The target is a carboxylesterase family protein from Microbacterium: MEARRQQAAGSSPLGGAPGFQFAVDAGSLPRSPHEVLAGADVPLLIGSNTDEYRLWFPPAALARISEMKLLLGRLALRIPRRAVAAYRSAFPGATTGEIFGQLATDIMLRGPLTTLARARTAPTYVYEFAWRSPVRDLRAAHALELGFVFDRLGDPEAKRLAGAEAPQGLADEMHSAWVSFIKTGDPGWPVFGAERTTRLFDTDSATVPQRRTDALDLLP

The starting binder is this nanobody, numbered sequentially rather than by an antibody scheme: QVQLQESGGGLVQPGGSLRLSCTASESISSLLWIGWYRQISGKERELVARIIIMFFFLDYSDSVKGRFTITRDNTKNTVYLQMNSLKRGDTAVYYCNAHSVRGGREQDIWGQGTQVTVSS

Backbone model:
């Protein structure tokens, strides 16, 4: 798969991995990849991790995010106050930095992928990787899913993110789903569709309506 | 697609100053972040300073906070790292790094690196 090779080749130890989306059709295009993928009639497997921001912003960086910084960022991005309130309701007990992180996750990754998935008429399968790594309080951080998808939990990079006790059963499940998608165009759960059906990958995986859409849908 | 051009490294005495520059081939306003990492010999690359563009946030490592200042000039698509009160432990190869998430496609871009040596 050309798309898989391109995404894997772009990976970086510093967290720049392009692993949240996979498509059977790949390549550099003259327009935004989202615009081209929206019109393509090939199957698409795409998703995000619950806590993508944790790879980008370690706890010390999150702790430095004040209410004033959040306010200024909200105004600059034209995010309404009620959106921030919805994120706080969705993540009870979250710190200001963690709310910033969840906003960043959705603005940069989950929002755009959701817009793409809603725009497509071809089969589109959406996942959320939710398994929480205990390593350095990463939770379901960006790039964490790669060791599971490629069934390479033993690799040094995967161990740095997921630790020694990462659940092999989840890796078996995810790897099989990606292999099935590559071979048949079907990863083993229903298309996103009008119900926004999402595969939630965790120790006890489930197929559910997309989570936290009342917060997500308030973003500009 | 985004290319980074670095300059400003060199040799300096302890306590001295240097200014690094990094010019992007595209507008820096569309990036998630841009800034510098460094690699001290025998160690992994570590963050020095970056600008989180979308959220107007400056992110400094604790080891440089108060001594280094990152700034930007949007008209030149350039970021600067002003390094003051340099210590021998700041000796490293400094890399400009930019991170982009455009249309859901994520790119992590690195410059070629510039050597900074703090020695008498």
């Amino acid at each position: 798969m050309e798309a898989r090779r391109q995404q894997a080749a772009g990976s970086s130890p510093l967290g720049g991995a392009p692993g949240f989306q996979f498509a059977v059709d790949a390549g550099s295009l003259p327009r935004s990849p989202h615009e081209v993928l929206a019109g393509a009639d090939v199957p698409l497997l795409i998703g995000s991790n619950t806590d993508e921001y944790r790879l980008w912003f370690p706890p010390a960086a999150l702790a430095r995010i004040s209410e004033m910084k959040l306010l200024l960022g909200r105004l600059a991005l034209r995010i309404p106050r009620r959106a921030v309130a919805a994120y706080r309701s969705a993540f009870p007990g979250a710190t200001t930095g963690e709310i910033f992180g969840q906003l960043a996750t959705d603005i940069m990754l989950r929002g755009p992928l959701t817009t793409l998935a809603r725009a497509r008429t071809a089969p589109t399968y959406v996942y959320e990787f939710a398994w929480r790594s205990p390593v350095r309080d990463l939770r379901a951080a960006h790039a964490l899913e790669l060791g599971f998808v490629f069934d390479r939990l033993g690799d040094p990079e995967a161990k740095r993110l997921a630790g020694a006790e990462a659940p092999q059963g989840l890796a078996d499940e995810m790897h099989s789903a990606w292999v099935s998608f590559i071979k048949t165009g079907d990863p083993g759960w229903p298309v996103f569709g009008a119900e926004r059906t999402t595969r939630l990958f965790d120790t006890d995986s489930a197929t559910v309506p997309q989570r936290r859409t009342d917060a997500l849908d308030l973003l500009p | 697609q985004v290319q980074l051009q670095e300059s400003g490294g060199g040799l300096v005495q302890p306590g001295g100053s240097l200014r690094l520059s990094c010019t992007a081939s595209e507008s820096i306003s569309s990036l998630l972040w841009i800034g510098w990492y460094r690699q001290i010999s025998g160690k992994e690359r570590e963050l020095v300073a970056r600008i989180i563009i979308m959220f107007f946030f400056l992110d400094y490592s604790d080891s440089v906070k108060g001594r280094f200042t990152i700034t930007r000039d949007n008209t030149k698509n350039t970021v600067y790292l002003q390094m003051n009160s340099l210590k021998r432990g700041d000796t490293a190869v400094y890399y400009c790094n930019a991170h982009s998430v455009r249309g859901g496609r994520e790119q992590d871009i690195w410059g070629q690196g510039t050597q900074v040596t703090v020695s008498s």

Every structure and outcome here reflects a computer prediction of the interface, not a laboratory measurement.

What happens with His99Gln and Glu106Trp in the binder's CDR3, where His99 grazes target Gly16 and Trp56, and Glu106 touches target Gly16 and hydrogen-bonds to His142? The pair is predicted to diminish binding, so the starting design remains the parent sequence, the best so far on which each variant is built. No reliable pose emerges. Losing the hydrogen bond may matter, but the two effects cannot be separated.

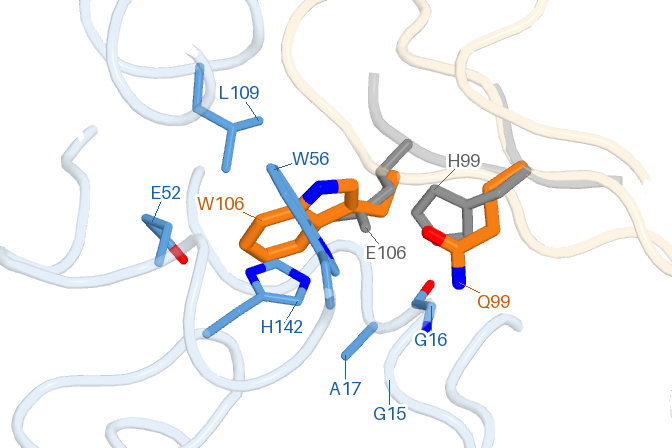
His99Gln and Glu106Trp are laid onto the parent's pose, with old side chains gray, new ones orange and target residues, including Gly16, Trp56 and His142, blue. Dashes in these pictures mark polar contacts in a single prediction; the text follows the consensus of the predictions, so the two can differ.

How does the binder fare with Leu32Asp in CDR1 and Asp59Gln in CDR2? Leu32 rests against target Trp56 and Met108, while Asp59 forms a salt bridge with target Arg64. Predicted binding is greatly diminished, and the binder's placement becomes uncertain. Either putting a charge against nonpolar side chains or removing one from a salt bridge could be responsible.

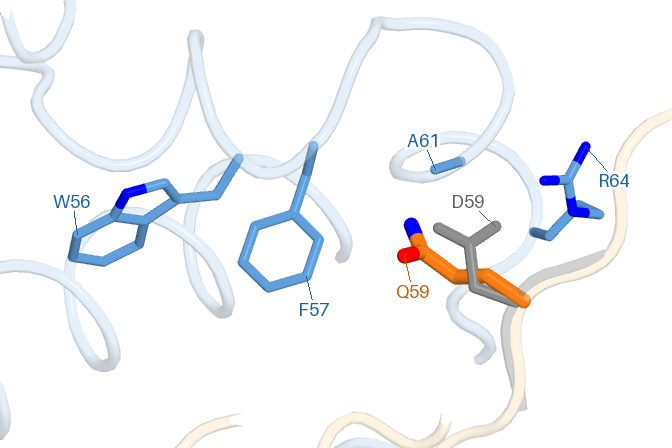
Asp59Gln is overlaid on the parent's pose near target Ala61 and Arg64.

What if Asp59Tyr replaces that partner of target Arg64, while Gly104Arg replaces a CDR3 glycine that only brushes target Gln21? This variant is predicted to diminish binding sharply and has no dependable pose. Tyrosine cannot keep the charge pair, though the new arginine may also contribute.

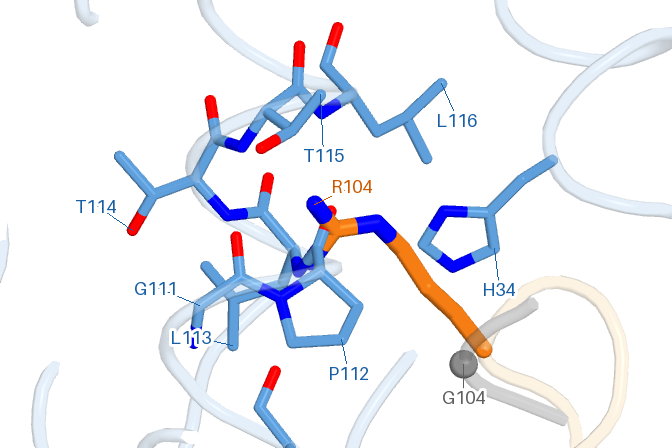
Gly104Arg is overlaid on the parent's pose near target Pro112, Leu113 and Leu116.

What does Gly104Leu do alone, at the same glycine beside target Gln21? It is predicted to boost binding and enters the parent sequence. In a shifted pose, the leucine nestles against target Ile46 and Leu113, although binder Met54 leaves target Ile107. The gain probably comes from covering a hydrophobic patch that glycine has no side chain to reach.

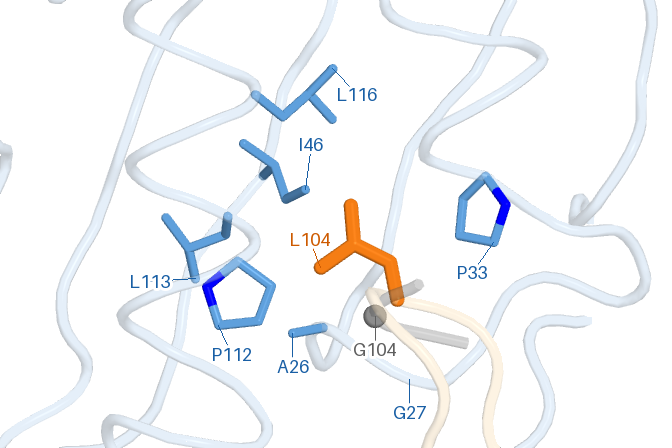
Gly104Leu is shown with target Ile46, Pro112 and Leu113.

How does Leu104Ala affect a position that now touches target Ile46 and Leu113? The substitution greatly diminishes predicted binding. Alanine merely skims target His34, and as the pose shifts, CDR2 loses contacts with target Lys69, Leu77 and Ile107. A methyl group seems too short to hold the patch.

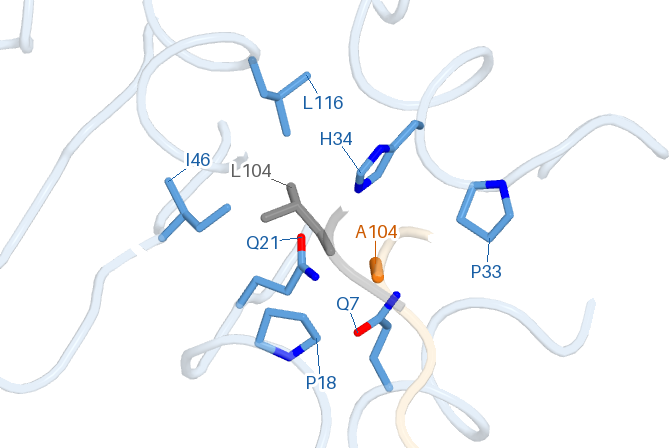
Leu104Ala appears with target His34, Ile46 and Leu116.

What follows when Asp59Leu alone changes the residue paired with target Arg64? Modelled binding falls steeply, and no convincing pose remains. Leucine is similar to aspartate in shape but uncharged, which suggests that the salt bridge is an important anchor. The glutamine and tyrosine variants fit that reading.

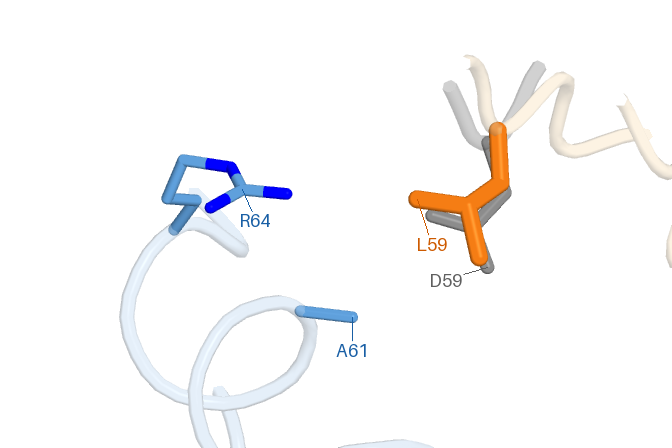
Asp59Leu is drawn beside target Ala61 and Arg64.

What about Phe56Met, at a CDR2 ring lying on Ala76 and Leu77 of a target helix? Predicted binding is essentially unchanged, and the parent sequence is kept. Methionine retains only Ala76. With the pose adjusted, binder Phe55 trades target Ile107 for Gly73, and binder Leu104 loses target Leu113. A flexible nonpolar side chain apparently serves about as well as a ring here.

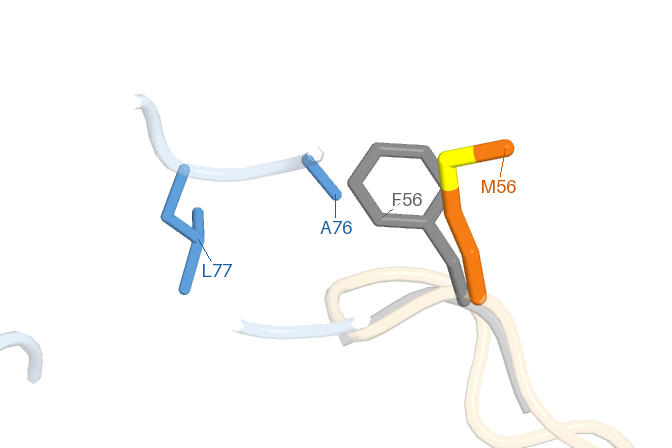
Phe56Met is shown with target Ala76 and Leu77.

Next door, binder Phe57 contacts target Ile65, Lys69 and Phe100, so what does Phe57Leu do? It is predicted to diminish binding. Leucine reaches the same three residues, but the binder moves, losing contacts with target Leu77 and Ile46 and the backbone hydrogen bond between its Leu58 and target Lys69. The broad ring may help seat the whole loop.

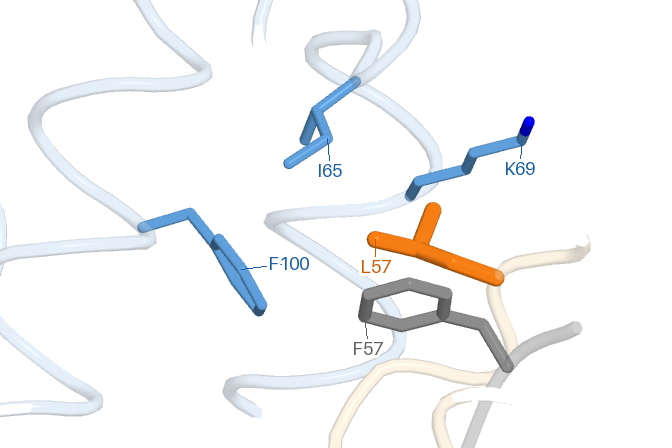
Phe57Leu sits among target Ile65, Lys69 and Phe100.

What is the effect of Arg105Tyr in CDR3, where arginine leans on target Ser32 and Pro33? Diminished binding is the prediction. Tyrosine meets target Arg4 instead, and the displaced CDR2 loses a contact with target Leu77 and its hydrogen bond to Lys69. Target Arg64 gains a salt bridge to binder Asp62 but also comes near the like charge of binder Lys65. The rearrangement seems to cost more than it returns.

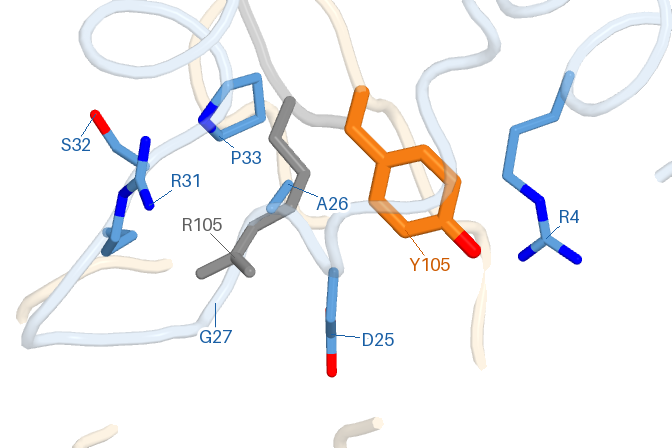
Arg105Tyr appears with target Arg4, Ser32 and Pro33.

What if Leu104Ser puts a small polar group where leucine meets target Ile46 and Leu113? Binding is predicted to be greatly diminished. The pose shifts, serine only brushes target Gln21, and binder Met54 regains target Ile107, much as in the starting design. Like alanine, serine probably lacks the nonpolar bulk to engage the patch.

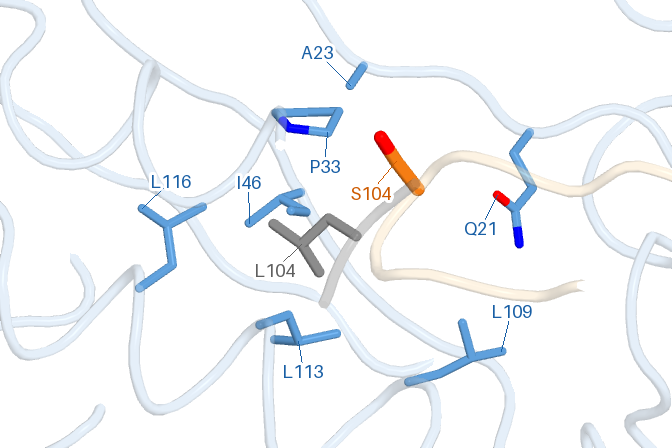
Leu104Ser is drawn with target Gln21, Ile46 and Leu113.

How do His99Phe and Arg105Asn act together, given that the histidine grazes target Trp56 and the arginine rests on target Ser32 and Pro33? They sharply diminish predicted binding. With no trustworthy pose, contacts cannot explain the drop or assign it to either substitution.

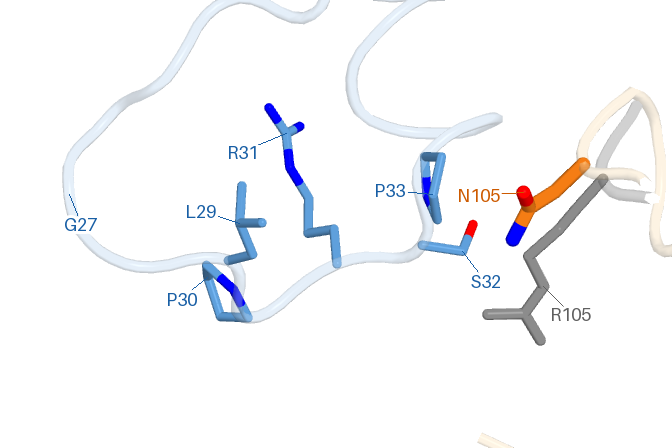
Arg105Asn is shown near target Arg31, Ser32 and Pro33.

What comes of pairing Asn97Phe, at a position with no stable target contact, with Leu104Gly, at the leucine on target Ile46 and Leu113? The combination is predicted to diminish binding severely, leaving the pose unresolved. Removing the leucine is a plausible cause, though a bulky ring at the base of CDR3 could also disturb the loop.

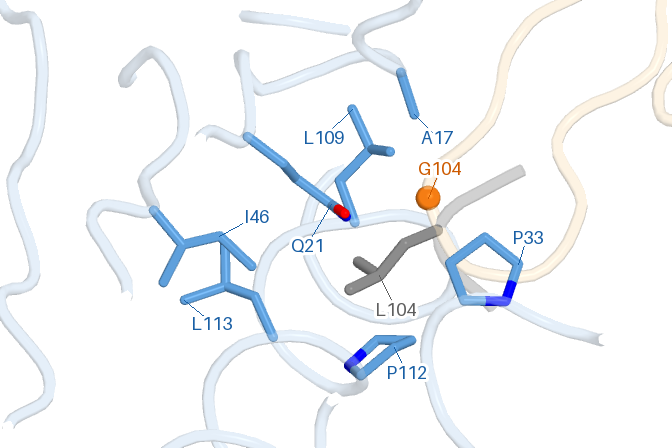
Leu104Gly appears with target Ile46, Pro112 and Leu113.

And if that same Leu104Gly accompanies Phe55Pro, which replaces a ring touching target Leu77, Phe100, Ala104 and Ile107? Predicted binding holds about level, and the parent sequence stays. The binder adopts a different pose, with proline against target Trp56, Phe57 and Ala104, and glycine skimming target Ala143, Leu146, Glu157 and Leu161. This looks like an alternative way to dock, so it says little about what the parent's pose can spare.

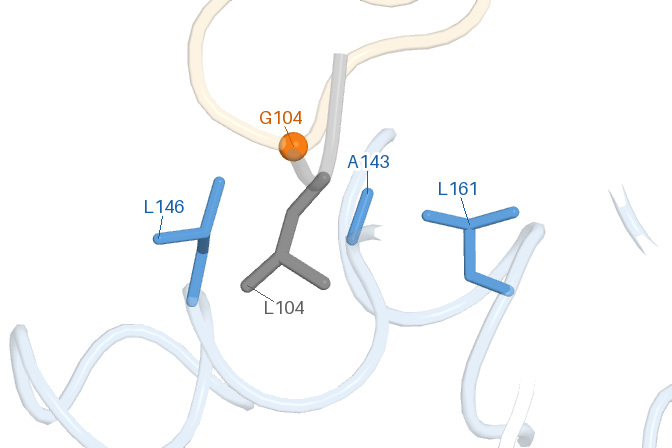
Leu104Gly is shown near target Ala143, Leu146 and Leu161, with the old binder laid onto the new pose.

What do Leu32Trp and Gly103Tyr do, where the leucine lies on target Trp56 and Met108 and the glycine faintly contacts target Met108 and Pro112? Together they are predicted to boost binding greatly, and both join the parent sequence. Tryptophan keeps leucine's partners and adds target Leu109, while tyrosine reaches target Pro33. The shifted pose brings binder His99 against target Trp56, though binder Phe56, Val101 and Leu104 each lose a contact. The larger rings probably bury more nonpolar surface, but neither can take the credit alone.

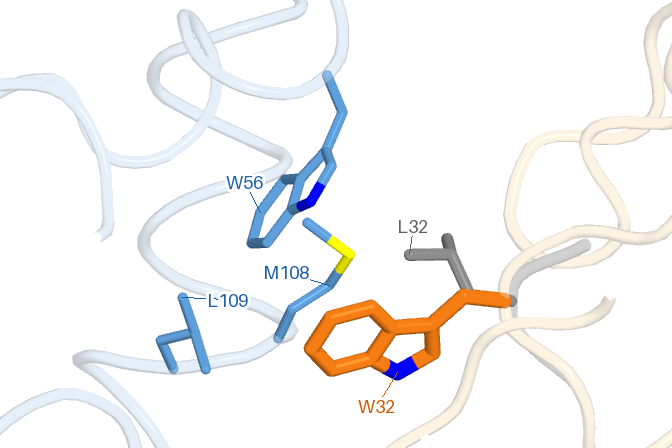
Leu32Trp is drawn with target Trp56, Met108 and Leu109.

How does this parent sequence respond to Asp59His and Arg105Asn, with the aspartate still bridging to target Arg64 and the arginine now on target Gly15? Computed binding is much diminished, and the binder cannot be placed reliably. Histidine offers no negative charge, so the result fits the other Asp59 replacements, although Arg105Asn may share the blame.

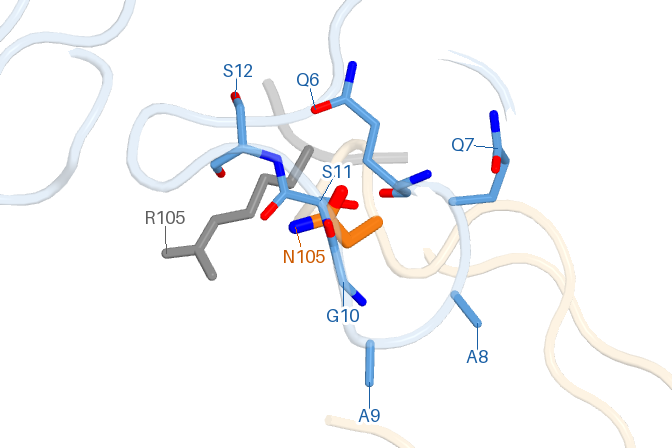
Arg105Asn is overlaid on the parent's pose beside target Gln6 through Ser12.

What happens with Trp32Asn and Val101Phe, when the tryptophan covers target Trp56, Met108 and Leu109 and the valine hardly reaches Leu109? The variant is predicted to boost binding and becomes the parent sequence. Asparagine keeps only Met108, while phenylalanine contacts all three and target His142. As the pose shifts, CDR2 picks up contacts with target Leu70 and Leu77, and target Ala104 passes from binder Phe55 to Met54. CDR3 seems to take over the aromatic role, perhaps using room freed in CDR1, but neither substitution is tested alone.

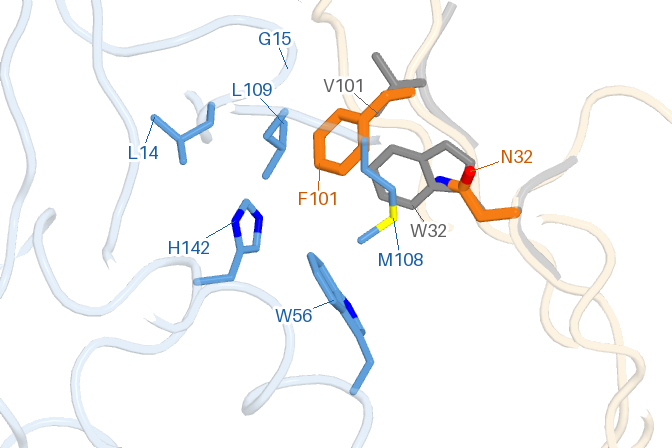
Trp32Asn and Val101Phe appear with target Trp56, Met108, Leu109 and His142.

The best design carries Leu32Asn, Val101Phe, Gly103Tyr and Gly104Leu relative to the start, and is predicted to bind far better, with a confidently modelled interface: QVQLQESGGGLVQPGGSLRLSCTASESISSLNWIGWYRQISGKERELVARIIIMFFFLDYSDSVKGRFTITRDNTKNTVYLQMNSLKRGDTAVYYCNAHSFRYLREQDIWGQGTQVTVSS

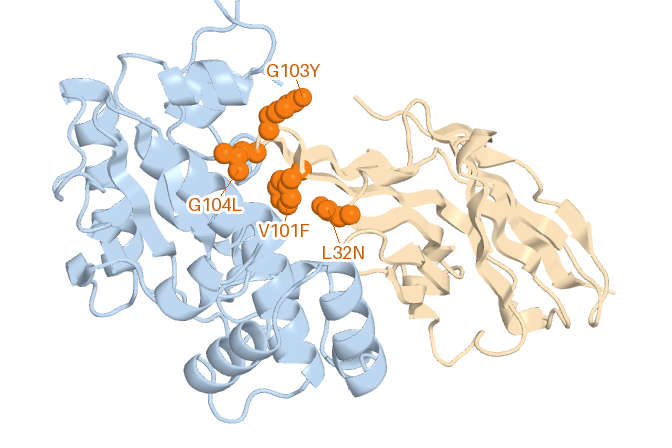
The whole final complex shows the target in pale blue and the binder in pale orange, with side chains that differ from the start as orange spheres.

Against this target, the predictions favor a broad hydrophobic interface secured by a few polar contacts. Target Trp56, Met108 and Leu109 suit a large aromatic side chain, best supplied here by binder Phe101 alongside the smaller Asn32. Binder position 104 favors a sizeable nonpolar residue such as leucine, reaching target Pro112 and Leu113, while binder Tyr103 covers target Pro33 and His34. In CDR2, positions 54 to 57 provide more nonpolar surface, with phenylalanine preferred over leucine at 57 and methionine tolerated at 56.

The best-supported polar feature is the negative charge of binder Asp59 facing target Arg64. The hydrogen bond from binder Glu106 to target His142 also looks worth keeping, though it is never tested alone. The predictions argue against removing the charge at binder position 59, shrinking Leu104 in this pose or putting tyrosine at 105, and, less certainly, against aspartate at 32 or asparagine at 105.